Interviewer: What is the target, and where does the binder sit?

Designer: It is a RAB6-interacting golgin from flowering plants (Mesangiospermae). The site is a long helical stretch of leucines interspersed with lysines and glutamates, and a 70-residue minibinder lays its first helix along it. All structures and binding effects here are computed predictions, with none measured in a laboratory.

Interviewer: The target sequence is: MATPKQMWEQQQSQMQRVKNSGIVSYNGSPVNDDKEEEMSRSAVALFLAKEEEIERKKSEVKDKVQAQMGRVEETTKRLAEIQEEKEYKEALEALNEKNKEKAQLVSRLKELVGESEKLRMKKLEELNKHVETLR

The starting binder is: SEKKKRAQKKATKKALKKVLRKNNEALQKIYDYYDNSGEDDEEKKEIKKQILDEMEANLDFIKFLDKMPN

Each design is compared with its parent, the best binder so far. Does Leu16Tyr strengthen or weaken the complex?

Designer: It is predicted to weaken it greatly, so Leu16 stays. The leucine nestles among the target's Lys102, Leu105 and Val106. With tyrosine, the binder cannot be placed reliably, so I can only infer that the ring is too bulky for that space.

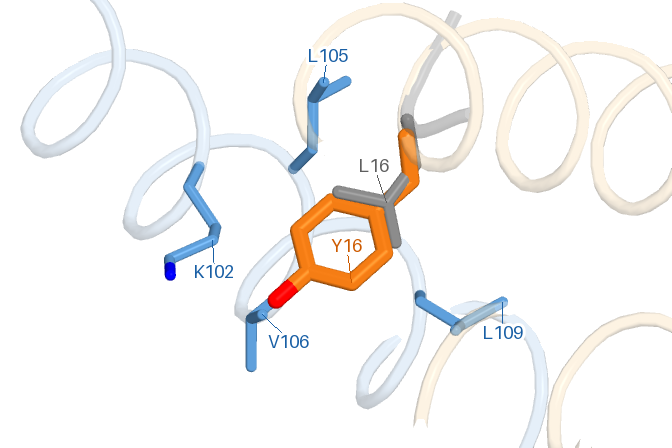
Leu16Tyr, with the old side chain in gray, the new one in orange, and target residues Lys102, Leu105, Val106 and Leu109 in blue. Throughout, dashed lines are the polar contacts of just the one model drawn; a bond that most other predictions lack is treated as absent in the text.

Interviewer: What would you anticipate from Lys22Asp?

Designer: A predicted improvement, and this becomes the parent. The binder's lysine lies against the target's Lys98, putting two positive charges together. Aspartate keeps the contact and forms a salt bridge, although the binder's Lys18 now sits near Lys98. Either the new attraction or relief of the old repulsion could account for the gain.

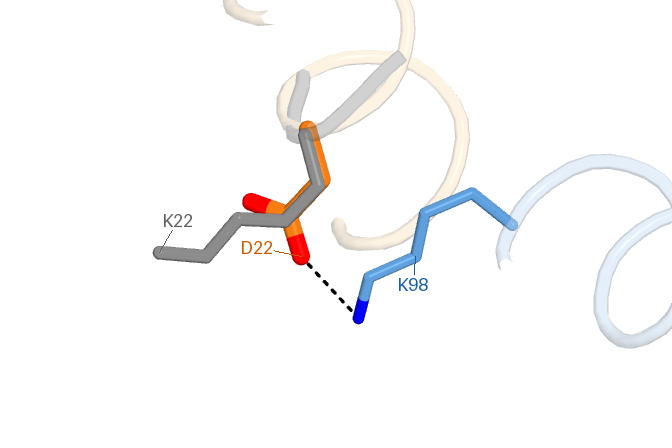
Lys22Asp beside the target's Lys98.

Interviewer: Would Asn23Ile bind more weakly than the parent, or more strongly?

Designer: Much more strongly, by prediction, and it is carried forward. Asparagine touches the target's Leu95 and hydrogen-bonds to Asn99. Isoleucine gives up that bond but fits against Leu95, Lys98, Asn99 and Lys102, while the binder's Lys29 picks up a contact with target Ala91. Lysines have long hydrocarbon stems, so this patch probably offers more nonpolar surface than its charges suggest.

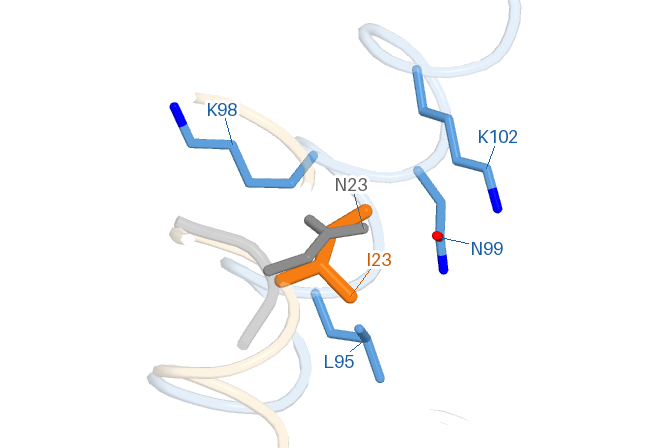
Asn23Ile among target residues Leu95, Lys98, Asn99 and Lys102.

Interviewer: If Leu20Tyr were the only difference from the parent, would binding remain the same?

Designer: Yes, it is expected to stay about the same, and Leu20 is kept. Both side chains rest on the target's Lys102. The ring finds no new partner, and the binder's Phe61 loses touch with target Val106.

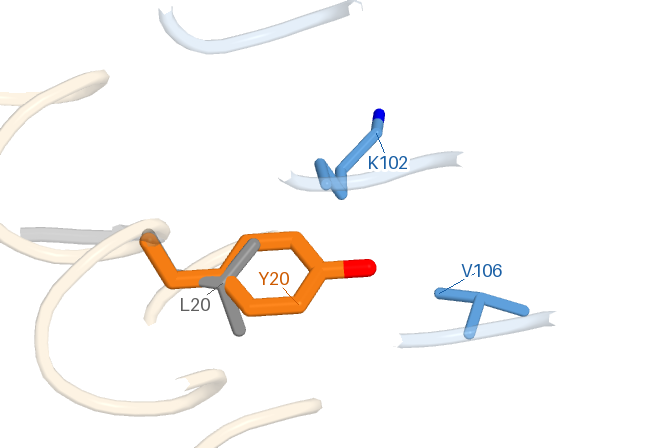
Leu20Tyr with the target's Lys102 and Val106.

Interviewer: Does Ala15Tyr help or hurt?

Designer: Neither, as modelled, so alanine stays. It already reaches the target's Leu105, and the much larger tyrosine meets only that same residue.

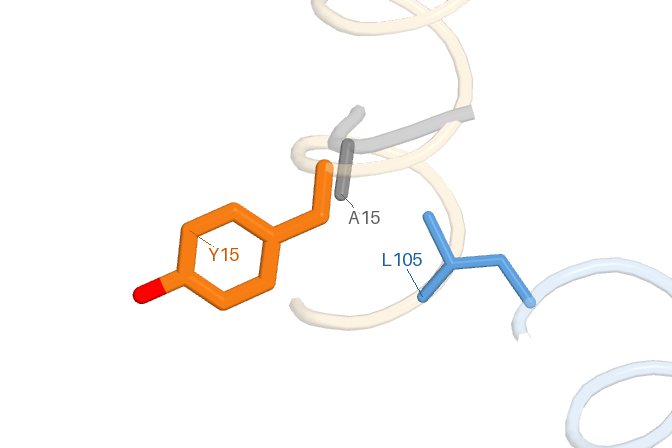
Ala15Tyr next to the target's Leu105.

Interviewer: Does Ala15Val strengthen or weaken the complex?

Designer: It is predicted to do neither, and the parent stands. Valine also leans on target Leu105, while the binder's Thr12 loses its contact there. Extra bulk at position 15 seems to offer little, whether branched or aromatic.

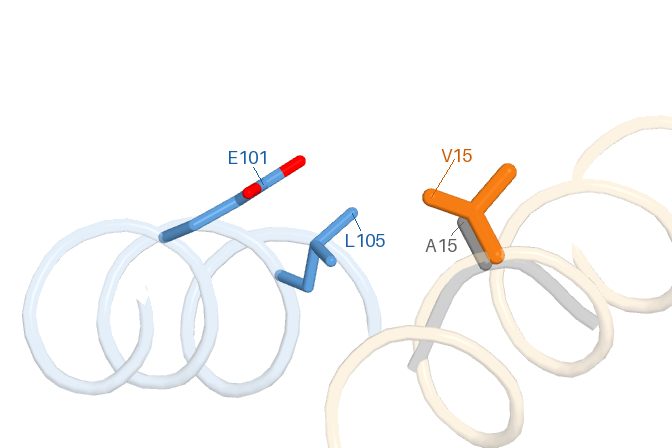
Ala15Val with target residues Glu101 and Leu105.

Interviewer: What outcome would you anticipate for Val19Asn?

Designer: Essentially no change in computed binding, so valine remains. It contacts the target's Lys98, Glu101, Lys102 and Leu105. Asparagine keeps the last two and hydrogen-bonds to the Lys98 backbone. Elsewhere, binder Glu2 gains a salt bridge to target Lys123, and binder Ile23 parts from target Asn99. The gains and losses may cancel.

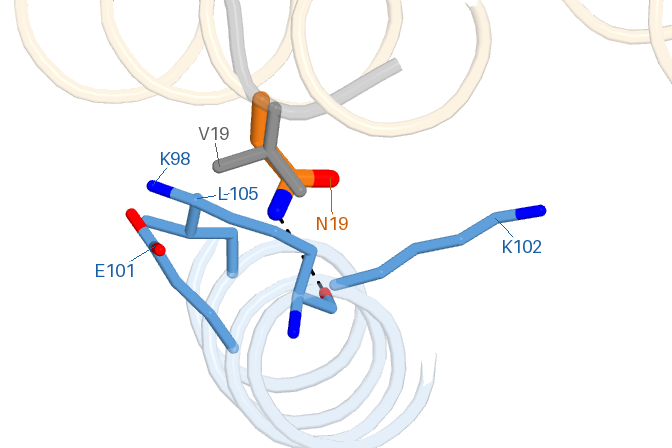
Val19Asn among the target's Lys98, Glu101, Lys102 and Leu105.

Interviewer: Would the Asp22Glu design bind more weakly or more strongly?

Designer: Probably neither, as the predictions are roughly equal, and Asp22 stays. Both acids form a salt bridge with target Lys98. The binder's Lys18 is no longer close to that lysine, but the longer glutamate approaches target Glu101, trading one like-charge pairing for another.

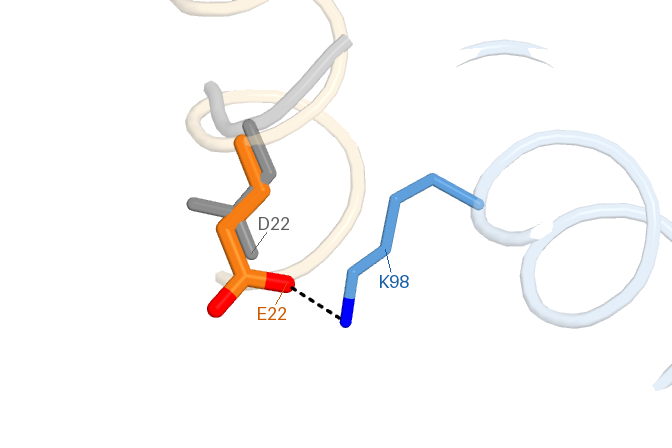
Asp22Glu beside the target's Lys98.

Interviewer: With Ile23Leu as the only mutation, would binding remain the same?

Designer: Yes, approximately, according to the prediction, so isoleucine is retained. Both touch the target's Leu95, Lys98, Asn99 and Lys102. That suggests a nonpolar side chain of this size matters more than where it branches.

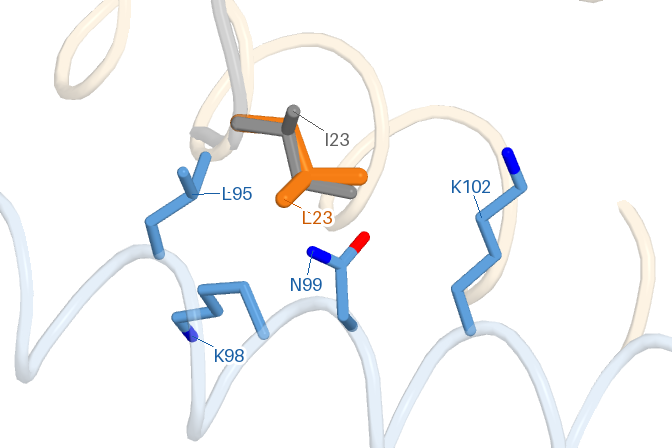
Ile23Leu among target residues Leu95, Lys98, Asn99 and Lys102.

Interviewer: Does Ala26Ser help or hurt?

Designer: Neither is predicted, and alanine stays. Both small residues sit against target Leu95, and serine's hydroxyl gains no hydrogen bond across the interface.

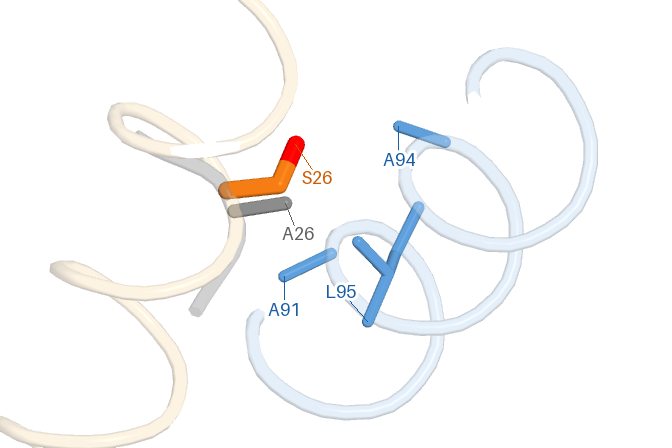
Ala26Ser with the target's Ala91, Ala94 and Leu95.

Interviewer: Does Asp22Gly strengthen or weaken the complex?

Designer: It does neither in the model, so aspartate remains. Glycine loses the salt bridge and hardly reaches target Lys98, while binder Lys18 is no longer near that charge. Since aspartate, glutamate and glycine fare alike, the earlier gain probably owes more to removing lysine than to making a bridge.

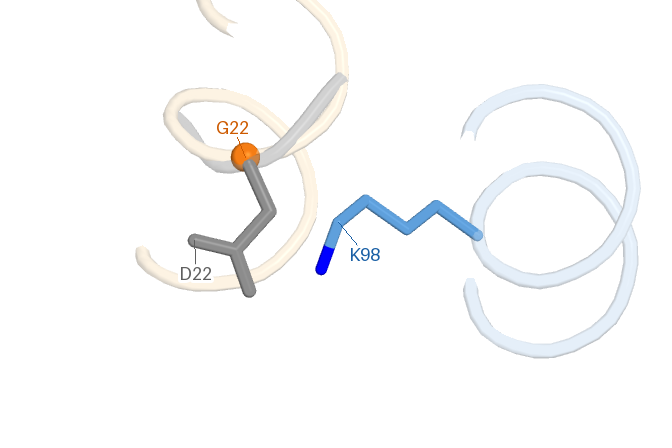
Asp22Gly near the target's Lys98.

Interviewer: What would you anticipate from Lys5Leu?

Designer: An improvement in predicted binding, making this the new parent. Lysine forms a salt bridge with target Glu115, whereas leucine lies against Leu112, Glu115 and Ser116. Binder Glu2 also gains a bridge to target Lys123, and binder Gln8 loses a hydrogen bond to target Arg108. Covering nonpolar surface plausibly outweighs a charge pair that must compete with water.

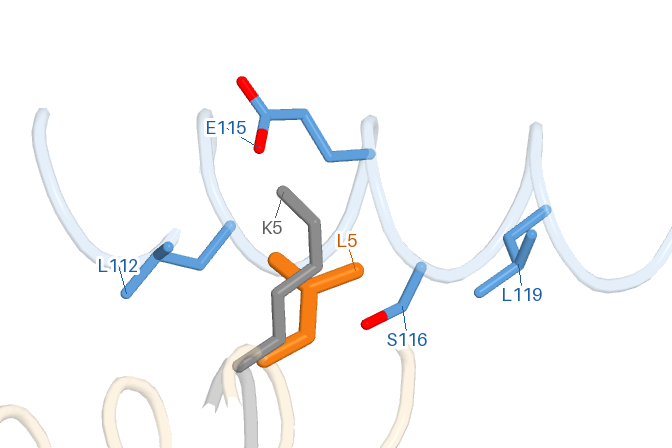
Lys5Leu with target residues Leu112, Glu115, Ser116 and Leu119.

Interviewer: Would Ala26Glu bind more weakly than this parent, or more strongly?

Designer: They are expected to be about equal, so Ala26 is kept. Glutamate preserves the contact with target Leu95 and extends to Ala94, but neither offers its charge a partner.

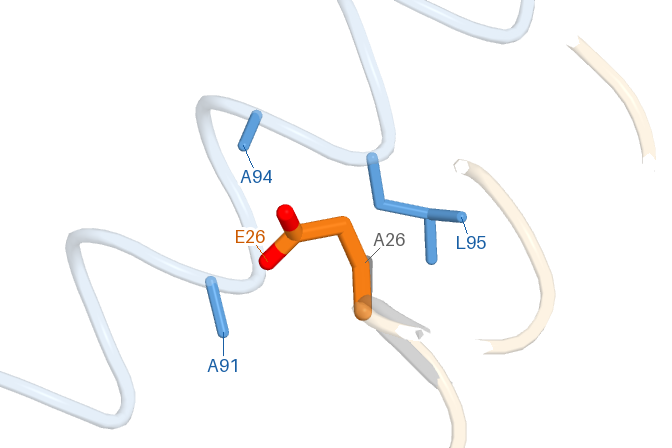
Ala26Glu with the target's Ala91, Ala94 and Leu95.

Interviewer: If Glu2Met were the only difference, would binding stay the same?

Designer: Yes, modelled binding is much the same, and glutamate stays. Methionine still touches target Leu119 but gives up the bridge to Lys123, while binder Lys9 gains a contact with target Leu109. That bridge appears dispensable.

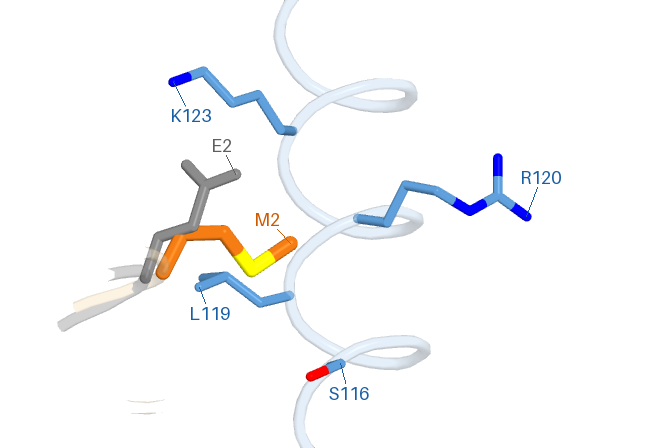
Glu2Met with target residues Ser116, Leu119, Arg120 and Lys123.

Interviewer: Does Tyr34Phe help or hurt?

Designer: Neither, by prediction, so tyrosine remains. Removing the hydroxyl removes a hydrogen bond to the target's Tyr88, yet the two residues stay in contact. The bond seems to add little.

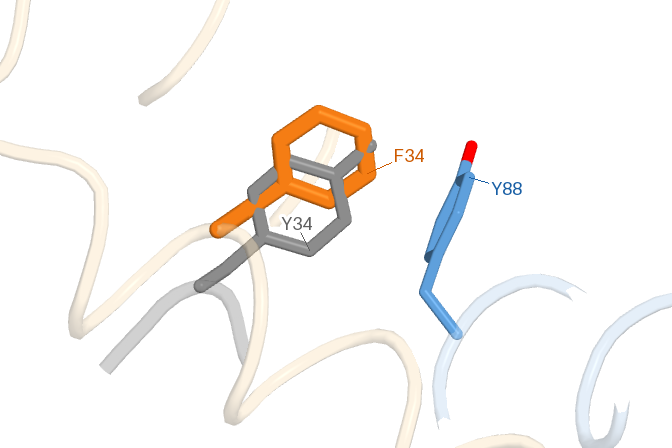
Tyr34Phe beside the target's Tyr88.

Interviewer: Does Lys13Leu strengthen or weaken the complex?

Designer: Its computed strength is about unchanged, and lysine stays. Either residue meets target Leu109, so the lysine's stem may already do the job. With leucine, the binder's Phe61 and Met68 also lose their respective contacts with target Val106 and Leu109.

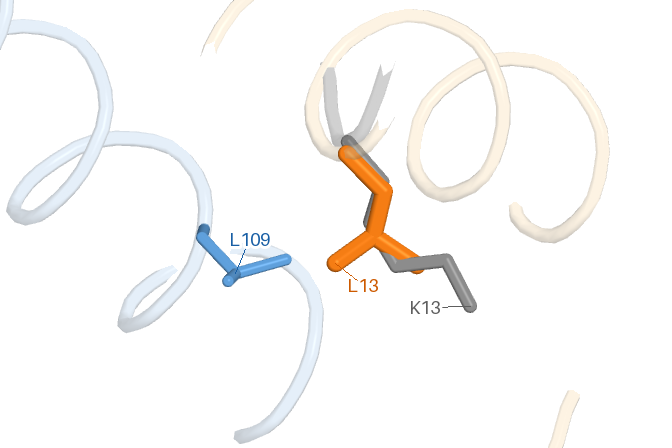
Lys13Leu next to the target's Leu109.

Interviewer: What outcome would you anticipate for Met68Leu?

Designer: Essentially no predicted change, so methionine is retained. From a binder loop, it reaches the target's Leu109 and Val113, while leucine reaches only Leu109. The contacts don't explain why that loss is tolerated.

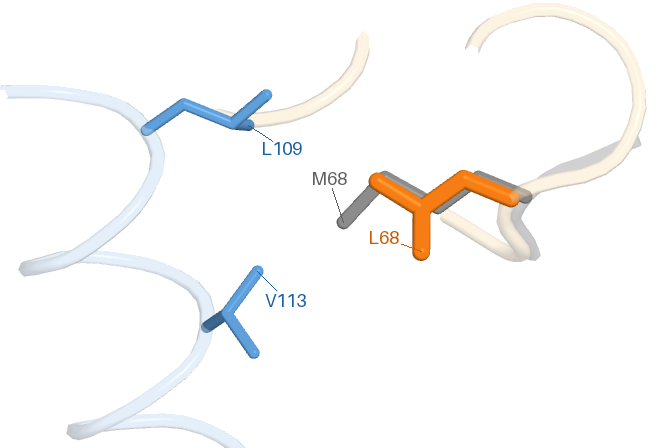
Met68Leu with target residues Leu109 and Val113.

Interviewer: Which design is best overall?

Designer: Lys5Leu/Lys22Asp/Asn23Ile, which has a confidently modelled interface and is predicted to bind far better than the start. Its sequence is: SEKKLRAQKKATKKALKKVLRDINEALQKIYDYYDNSGEDDEEKKEIKKQILDEMEANLDFIKFLDKMPN

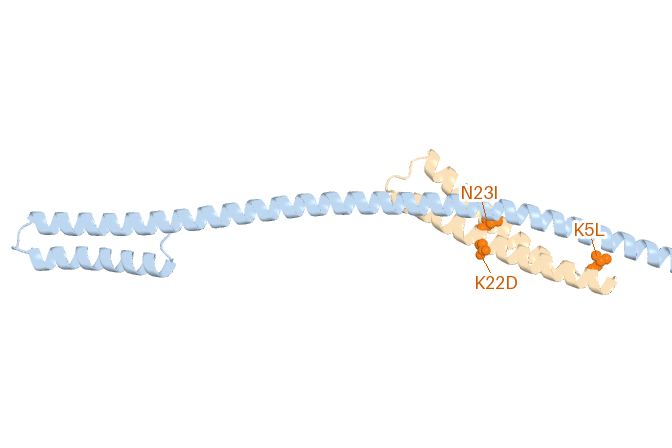
The whole final complex, with the target in pale blue, the binder in pale orange, and the Lys5Leu/Lys22Asp/Asn23Ile side chains as orange spheres.

Interviewer: What does this target want from a binder?

Designer: The predictions favor medium-sized nonpolar side chains at key points along the binder's first helix. That means isoleucine or leucine at 23, between the target's Leu95 and Lys102; leucine at 16, against target Leu105 and Val106; and leucine at 5, beside target Leu112. Binder position 22 accepts an acid or even glycine. Positions 2, 13, 15, 19, 20, 26, 34 and 68 tolerate the mutations discussed without benefiting, so added bulk or hydrophobicity alone is not enough, and single polar bonds seem to count for little. In the binder, the predictions favor avoiding tyrosine at 16, asparagine at 23, lysine at 5, and a lysine at 22 facing the target's Lys98.